Mutations in a nanobody against a Prolixibacter cofactor biosynthesis domain

The binder covers a largely helical face of the target, where hydrophobic side chains lie among lysines and acidic residues. The target is a dinitrogenase iron-molybdenum cofactor biosynthesis domain-containing protein from Prolixibacter, and the binder is a nanobody (VHH). Every structure and binding outcome here is predicted from modeled complexes, not measured.

Target sequence: MKTIITSKGSELTALFEKRFGRAAYYCIYDENSESISFIPNEQANAHGGAGTNAAGKMLELGIERIVSGDIGPKAKDVLEKFDVEMISLTDTGQTIEQIIRQLKTK

Starting binder sequence: EVQLVESGGGLVQPGGSLRLSCAASGGTGRIKGMGWFRQAPGKEREFVAAIDLIEGTTAYADSVKGRFTISADNSKNTAYLQMNSLKPEDTAVYYCAKLGSPGEDDWGQGTLVTVSS

In silico complex, binder last:
Amino acid sequence: MKTIITSKGSELTALFEKRFGRAAYYCIYDENSESISFIPNEQANAHGGAGTNAAGKMLELGIERIVSGDIGPKAKDVLEKFDVEMISLTDTGQTIEQIIRQLKTK
Amino acid sequence: EVQLVESGGGLVQPGGSLRLSCAASGGTGRIKGMGWFRQAPGKEREFVAAIDLIEGTTAYADSVKGRFTISADNSKNTAYLQMNSLKPEDTAVYYCAKLGSPGEDDWGQGTLVTVSS
């Protein structure tokens, strides 16, 4: 399963970012290969459409699950149509590494 | 190994229509989905439309809803983008991509759509 976690930075010690379309980075956690990587979000500063552009990027990358906080209704519409699971976190004080450990323990 | 070739771009007046094609070749695997993206000069590449080739589900960017229609012909391994009511803001190089596992550097040359003003 490929999971995206919205992140404020490009390292495991970075803080979780609640904003889906405007996150500075996306952390890609691939459970099958146990790989963790970070990509920058080129749309973080776009004047409009950041949420739907981010949703389209998730489809391109083959993402099956998103861990974020605030996913707008337009982005949700795209993601739901393609059966992407969305997990909303309210605790924004966690690091990416902490969130990954929680995903592993269920 | 799947190669995607875009075609059908051109110069068109505002209010006009174009139909883009994205032909897949060279691969041995089934393509689960295809998408269209576009990039205007000086701007980031943006999502336009996607289609799930197995279930037929479609999704669109808000800026093109009601004007653009994505479709596919699985017997030809081809996706199409019907663009109606074109606006100058639709001027861009249009790219297609295989959904699920694109190589980051596998974007082709694209097909240029110019809506004259």

Numbering runs sequentially along each chain and follows no antibody scheme. At the start, the binder's CDR2 lies against target Val78, Lys81 and Phe82, while CDR3 meets target Leu59, Glu60 and Phe82. The framework also takes part, with binder Phe47 on target Gly56, Trp107 on target Glu60, and Asp62 in a salt bridge with target Lys74. Each candidate is made from, and compared with, the best design so far, called the parent.

1. The binder bearing Ala59→Ile is predicted to stick to the target far worse than the parent. Binder Ala59, in CDR2, packs against target Val78 and Phe82. With isoleucine the model finds no reliable placement for the binder. Isoleucine suits hydrophobic neighbors chemically, so the likely trouble is size: a branched chain where there is room for only a methyl group.

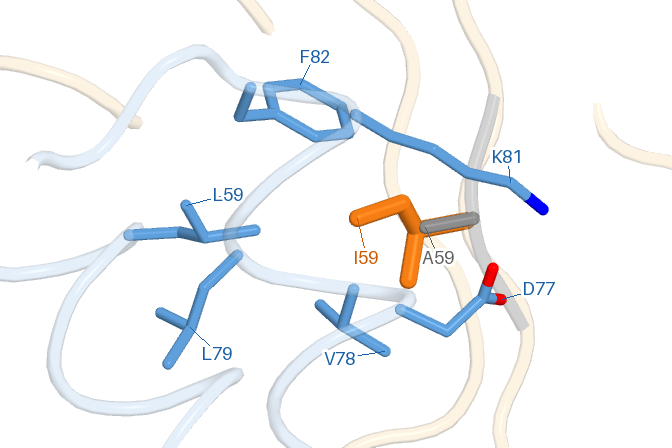
Ala59→Ile overlaid on the parent's pose near target Val78, Lys81 and Phe82, with the old side chain gray, the new one orange and target residues blue. Each close-up shows one of several predicted models, with close polar atoms joined by dashes; the text counts only contacts that most of the models share.

2. The Gly100→Val variant is expected to bind much less tightly than the parent. Binder Gly100, in CDR3, hydrogen bonds backbone to backbone with target Leu59 and Glu60, whereas the valine variant has no dependable pose. Glycine lets main chains approach closely and adopts angles that valine tolerates poorly, and either property could matter here.

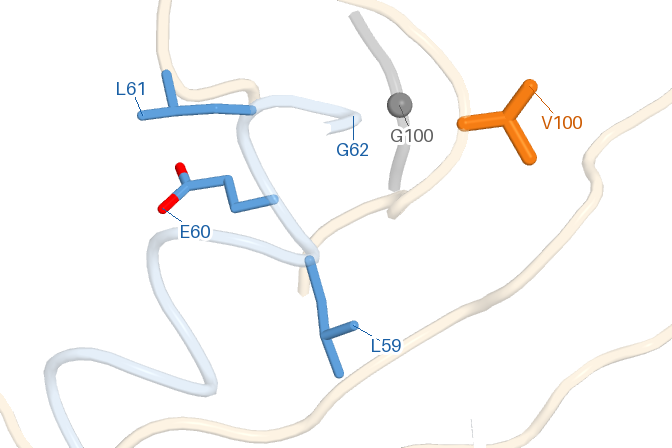
Gly100→Val beside target Leu59, Glu60, Leu61 and Gly62.

3. Carrying Leu99→Phe, the nanobody is predicted to be a weaker binder than the parent. Binder Leu99, in CDR3, rests on target Leu59 and Phe82. Phenylalanine keeps these partners and also reaches target Glu60, but binder Gly100 loses its hydrogen bond to target Leu59, and binder Glu44 leaves target Glu42. The ring seems to gain its extra contact by displacing the neighboring backbone.

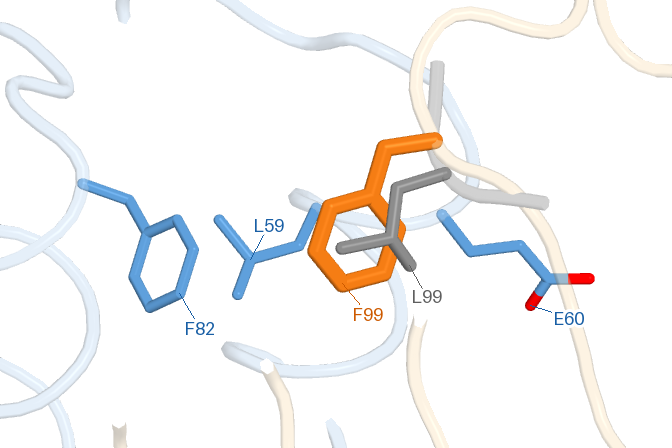
Leu99→Phe with target Leu59, Glu60 and Phe82.

4. Should the binder carry Thr57→Val + Leu99→Met, its predicted affinity will fall. In CDR2, valine packs on target Lys81 as threonine does. Methionine at binder position 99 holds target Leu59 but lets go of Phe82. That lost hydrophobic contact is a plausible cause, though the removal of threonine's hydroxyl may contribute too.

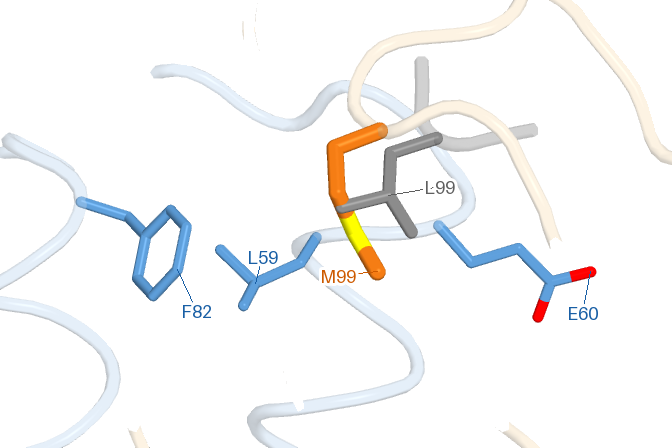
Leu99→Met with target Leu59, Glu60 and Phe82.

5. Under Leu99→Tyr, the computed affinity moves sharply downward. Leucine's packing on target Leu59 and Phe82 gives way to a complex that cannot be modeled with confidence. Tyrosine fares worse than phenylalanine, which suggests that its hydroxyl adds length and polarity where the ring is already an awkward fit.

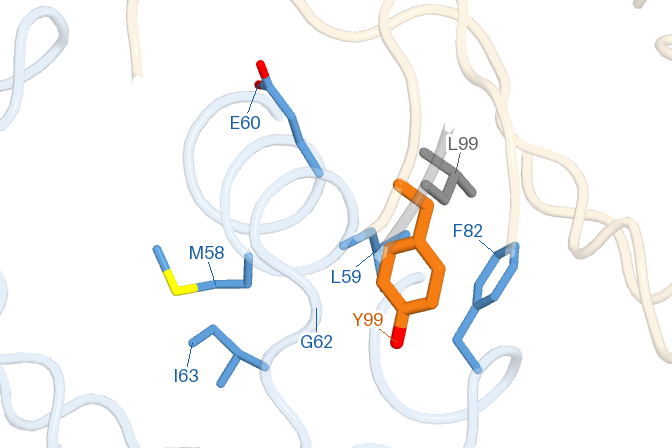
Leu99→Tyr among target Met58, Leu59, Glu60, Ile63 and Phe82.

6. For the binder in complex with the target, Gly100→Thr + Ser101→Asp is predicted to be a strongly affinity-reducing change. In the parent, Gly100 bonds to the target backbone and Ser101 just grazes target Glu60. The candidate settles into no convincing pose. Threonine is β-branched like the valine of candidate 2, and aspartate brings negative charge near a glutamate, so either could be responsible.

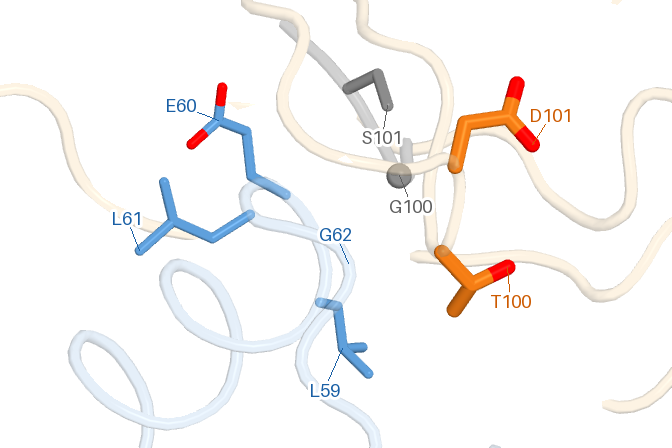
Gly100→Thr + Ser101→Asp beside target Leu59, Glu60, Leu61 and Gly62.

7. The binder bearing Ile51→Pro is predicted to hold the target far less well than the parent. Binder Ile51 has only marginal contact with target Phe82, yet with proline the binding position becomes uncertain. Direct contacts explain little here. Proline restricts the backbone and lacks an amide hydrogen, so it may distort the CDR2 segment that presents Ala50 and Asp52 to the target.

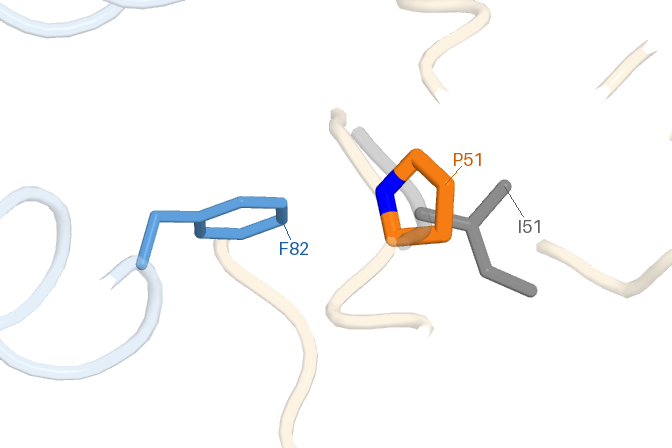
Ile51→Pro overlaid on the parent's pose, with target Phe82.

8. The Gly33→His + Glu55→Arg + Gly103→Ser variant is expected to bind more tightly than the parent. In CDR1, Gly33 has no stable contact, while histidine packs its ring on target Phe82. In CDR2, arginine removes the like-charge pairing of binder Glu55 with target Asp83, although it has no steady partner in this model. Position 103, in CDR3, makes no lasting contact before or after. Added packing and relieved repulsion are both reasonable explanations, and this candidate cannot separate them. It becomes the parent.

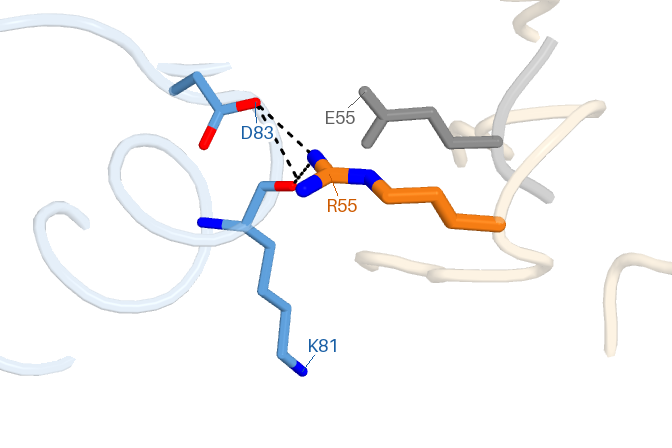
Glu55→Arg with target Lys81 and Asp83.

9. Carrying Asp52→Leu + Thr57→Trp, the nanobody is a much weaker binder than the parent, by prediction. Binder Asp52 by now only brushes target Phe82, and Thr57 packs on target Lys81. With both CDR2 residues replaced, no trustworthy pose emerges. Tryptophan may be too bulky for this edge, or the loop may need aspartate's polar group to hold its shape.

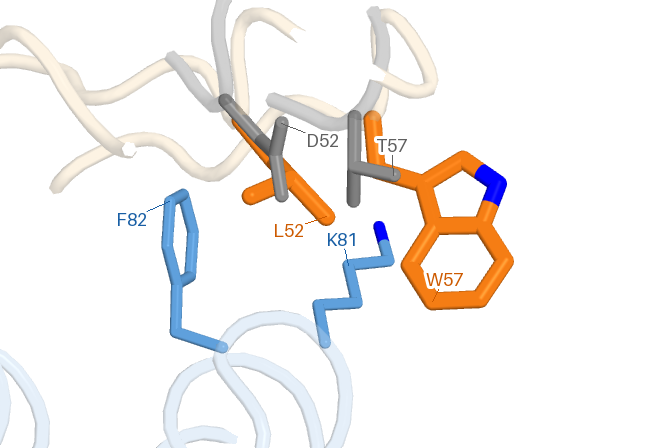
Asp52→Leu + Thr57→Trp with target Lys81 and Phe82.

10. Should the binder carry Ala50→Val, its modeled affinity will fall steeply. Both side chains pack on target Phe82, but with valine the backbone hydrogen bonds from binder Phe47 to target Asn53, and from binder Gly100 to target Leu59 and Glu60, disappear. The added methyl groups appear to act as a wedge, keeping other parts of the binder from seating.

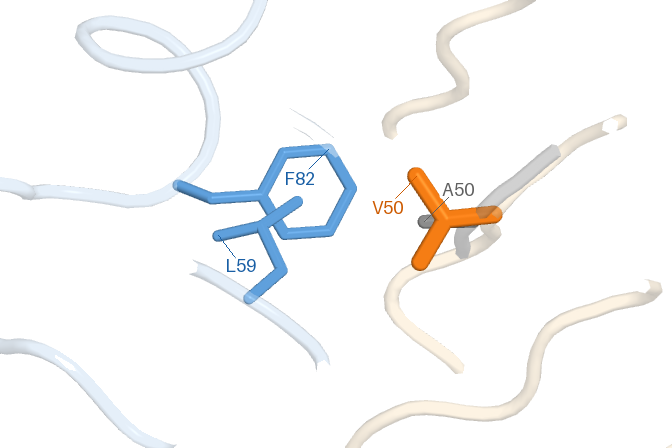
Ala50→Val with target Leu59 and Phe82.

11. Under Ile54→Arg + Glu104→Pro, the predicted affinity moves upward. Neither position 54 in CDR2 nor position 104 in CDR3 touches the target consistently, before or after, so contacts do not explain the gain. The pair makes the binder more positive, which may suit the acidic residues on this face, and proline may stiffen CDR3. Both mutations are carried forward.

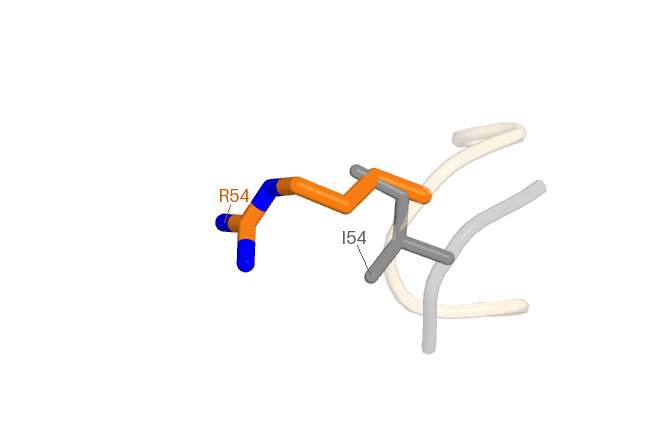
Ile54→Arg, with no target residue near enough to be drawn.

12. In this new parent, Leu99→Phe is computed to be a strongly affinity-reducing change. Binder Leu99 now packs only on target Leu59, and phenylalanine does the same, so the contacts leave the large drop unexplained. Together with candidates 3 and 5, it suggests that an aromatic ring is the wrong shape for this position.

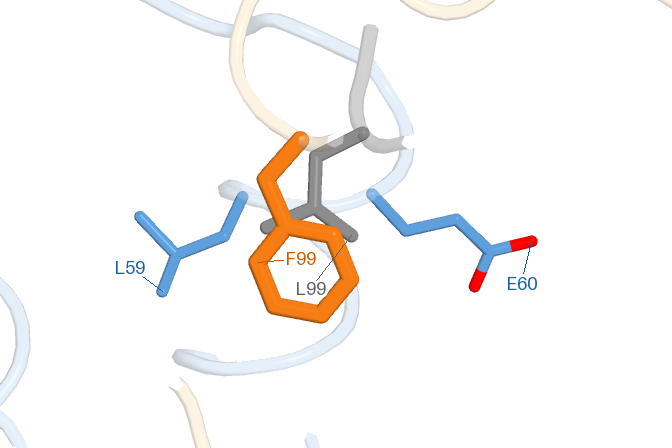
Leu99→Phe with target Leu59 and Glu60.

13. The binder bearing Asp105→Ala is predicted to stick to the target better than the parent. Binder Asp105, in CDR3, has no stable contact, whereas alanine packs on target Glu60 and hydrogen bonds with it backbone to backbone. Removing a carboxylate probably lets the loop approach this acidic residue. The interface also shifts: binder Phe37 meets target Gly56, Ser101 meets target Gly62, and Asp52 comes near the like-charged target Asp83. Binder Lys65 loses its salt bridge to target Asp77, and Gly100 its bond to target Glu60. The mutation is kept.

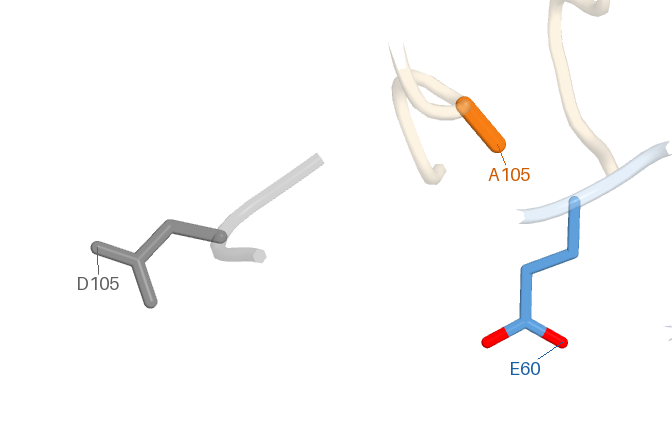
Asp105→Ala beside target Glu60, with the earlier binder overlaid on the new pose.

14. The Leu99→Ile + Pro102→Val variant is expected to bind less tightly than the parent. Isoleucine still packs on target Leu59. Valine keeps binder Pro102's backbone hydrogen bond to target Lys2, but packs on target Glu64 instead of Lys2, and binder Ser101 comes off target Gly62 and Glu64. Losing proline's rigidity may rearrange CDR3, though isoleucine's different branching could also be at fault.

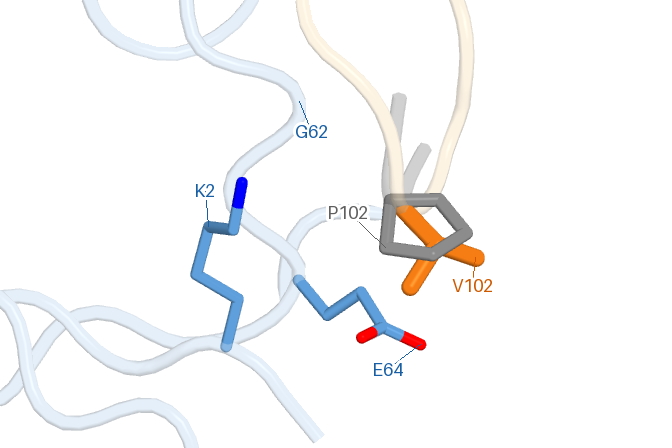
Pro102→Val with target Lys2, Gly62 and Glu64.

15. Carrying His33→Ser + Ala105→Asp, the nanobody is modeled as a weaker binder than the parent. Serine scarcely reaches target Phe82, where histidine packs, and aspartate gives up alanine's hold on target Glu60. Several shifts from candidate 13 reverse, with binder Lys65 regaining target Asp77, Gly100 regaining target Glu60, and Phe37 leaving target Gly56. The salt bridge from binder Arg45 to target Glu60 also breaks. This agrees with the preference for Ala105, but leaves the share due to His33 unresolved.

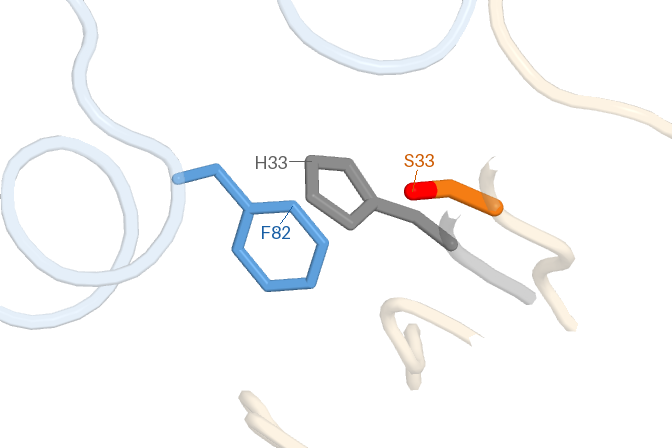
His33→Ser with target Phe82.

16. Should the binder carry Ala50→Gly + Pro104→Gly + Ala105→Leu, its predicted affinity will fall sharply. Glycine at 50 nearly loses target Phe82, glycine at 104 drops proline's light touches on target Lys2 and Glu60 to Gly62, and leucine at 105 fails to engage target Glu60. Binder Thr57 gains a hydrogen bond to the backbone of target Lys81, but the contacts of binder Phe37 with target Gly56, Arg45 with target Glu60 and Phe47 with target Asn53 are lost. A small cavity, a looser loop and an oversized side chain could each contribute.

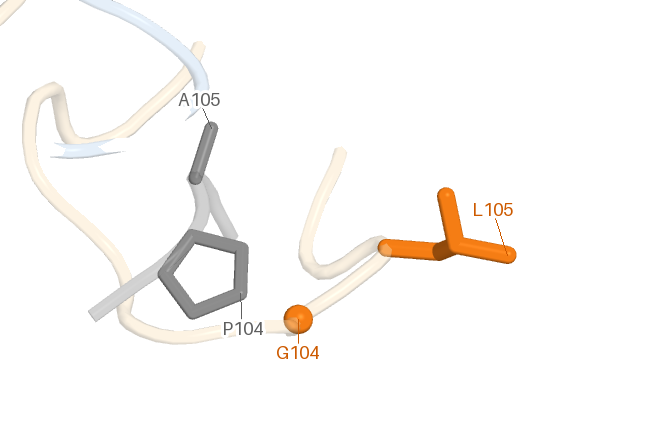
Pro104→Gly + Ala105→Leu, with the earlier binder overlaid on the new pose and no target residue near enough to be drawn.

The best design overall is candidate 13, which carries Gly33→His + Ile54→Arg + Glu55→Arg + Gly103→Ser + Glu104→Pro + Asp105→Ala. It is predicted to bind far better than the starting design, with a confidently modeled interface. In this complex, binder Arg55 forms a salt bridge with target Asp83 and hydrogen bonds to the backbone of target Lys81.

Final binder sequence: EVQLVESGGGLVQPGGSLRLSCAASGGTGRIKHMGWFRQAPGKEREFVAAIDLRRGTTAYADSVKGRFTISADNSKNTAYLQMNSLKPEDTAVYYCAKLGSPSPADWGQGTLVTVSS

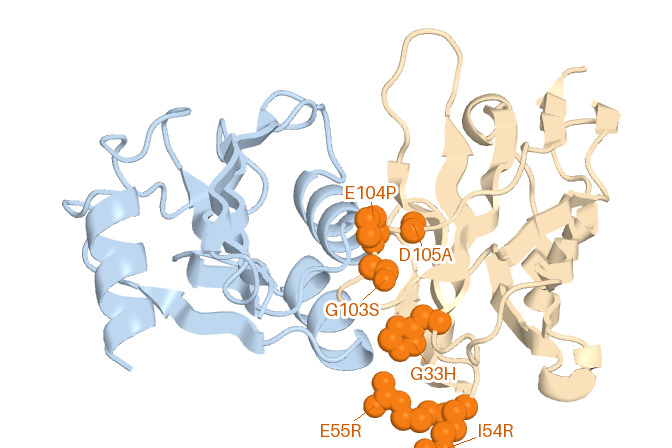
The whole final complex, with the target pale blue, the binder pale orange and the side chains that differ from the start shown as orange spheres.

On this target, the predictions favor a close fit around the hydrophobic patch of Leu59, Val78 and Phe82. That means alanine at binder positions 50 and 59, and leucine at 99. His33 adds a ring against target Phe82, though its benefit is never isolated. In CDR3, the models favor glycine at 100, a small uncharged residue at 105 against target Glu60 and, less certainly, prolines at 102 and 104.

Around the patch, the favored design pairs opposite charges: binder Arg45 with target Glu60, Arg55 with target Asp83, and Asp62 with target Lys74. Binder Phe37, Phe47 and Trp107 supply framework packing on the helix bearing target Gly56 and Glu60. The predictions argue against larger side chains at binder positions 50 and 59, aromatic rings at 99, β-branched residues at 100, proline at 51, and acidic residues that face the target's own carboxylates.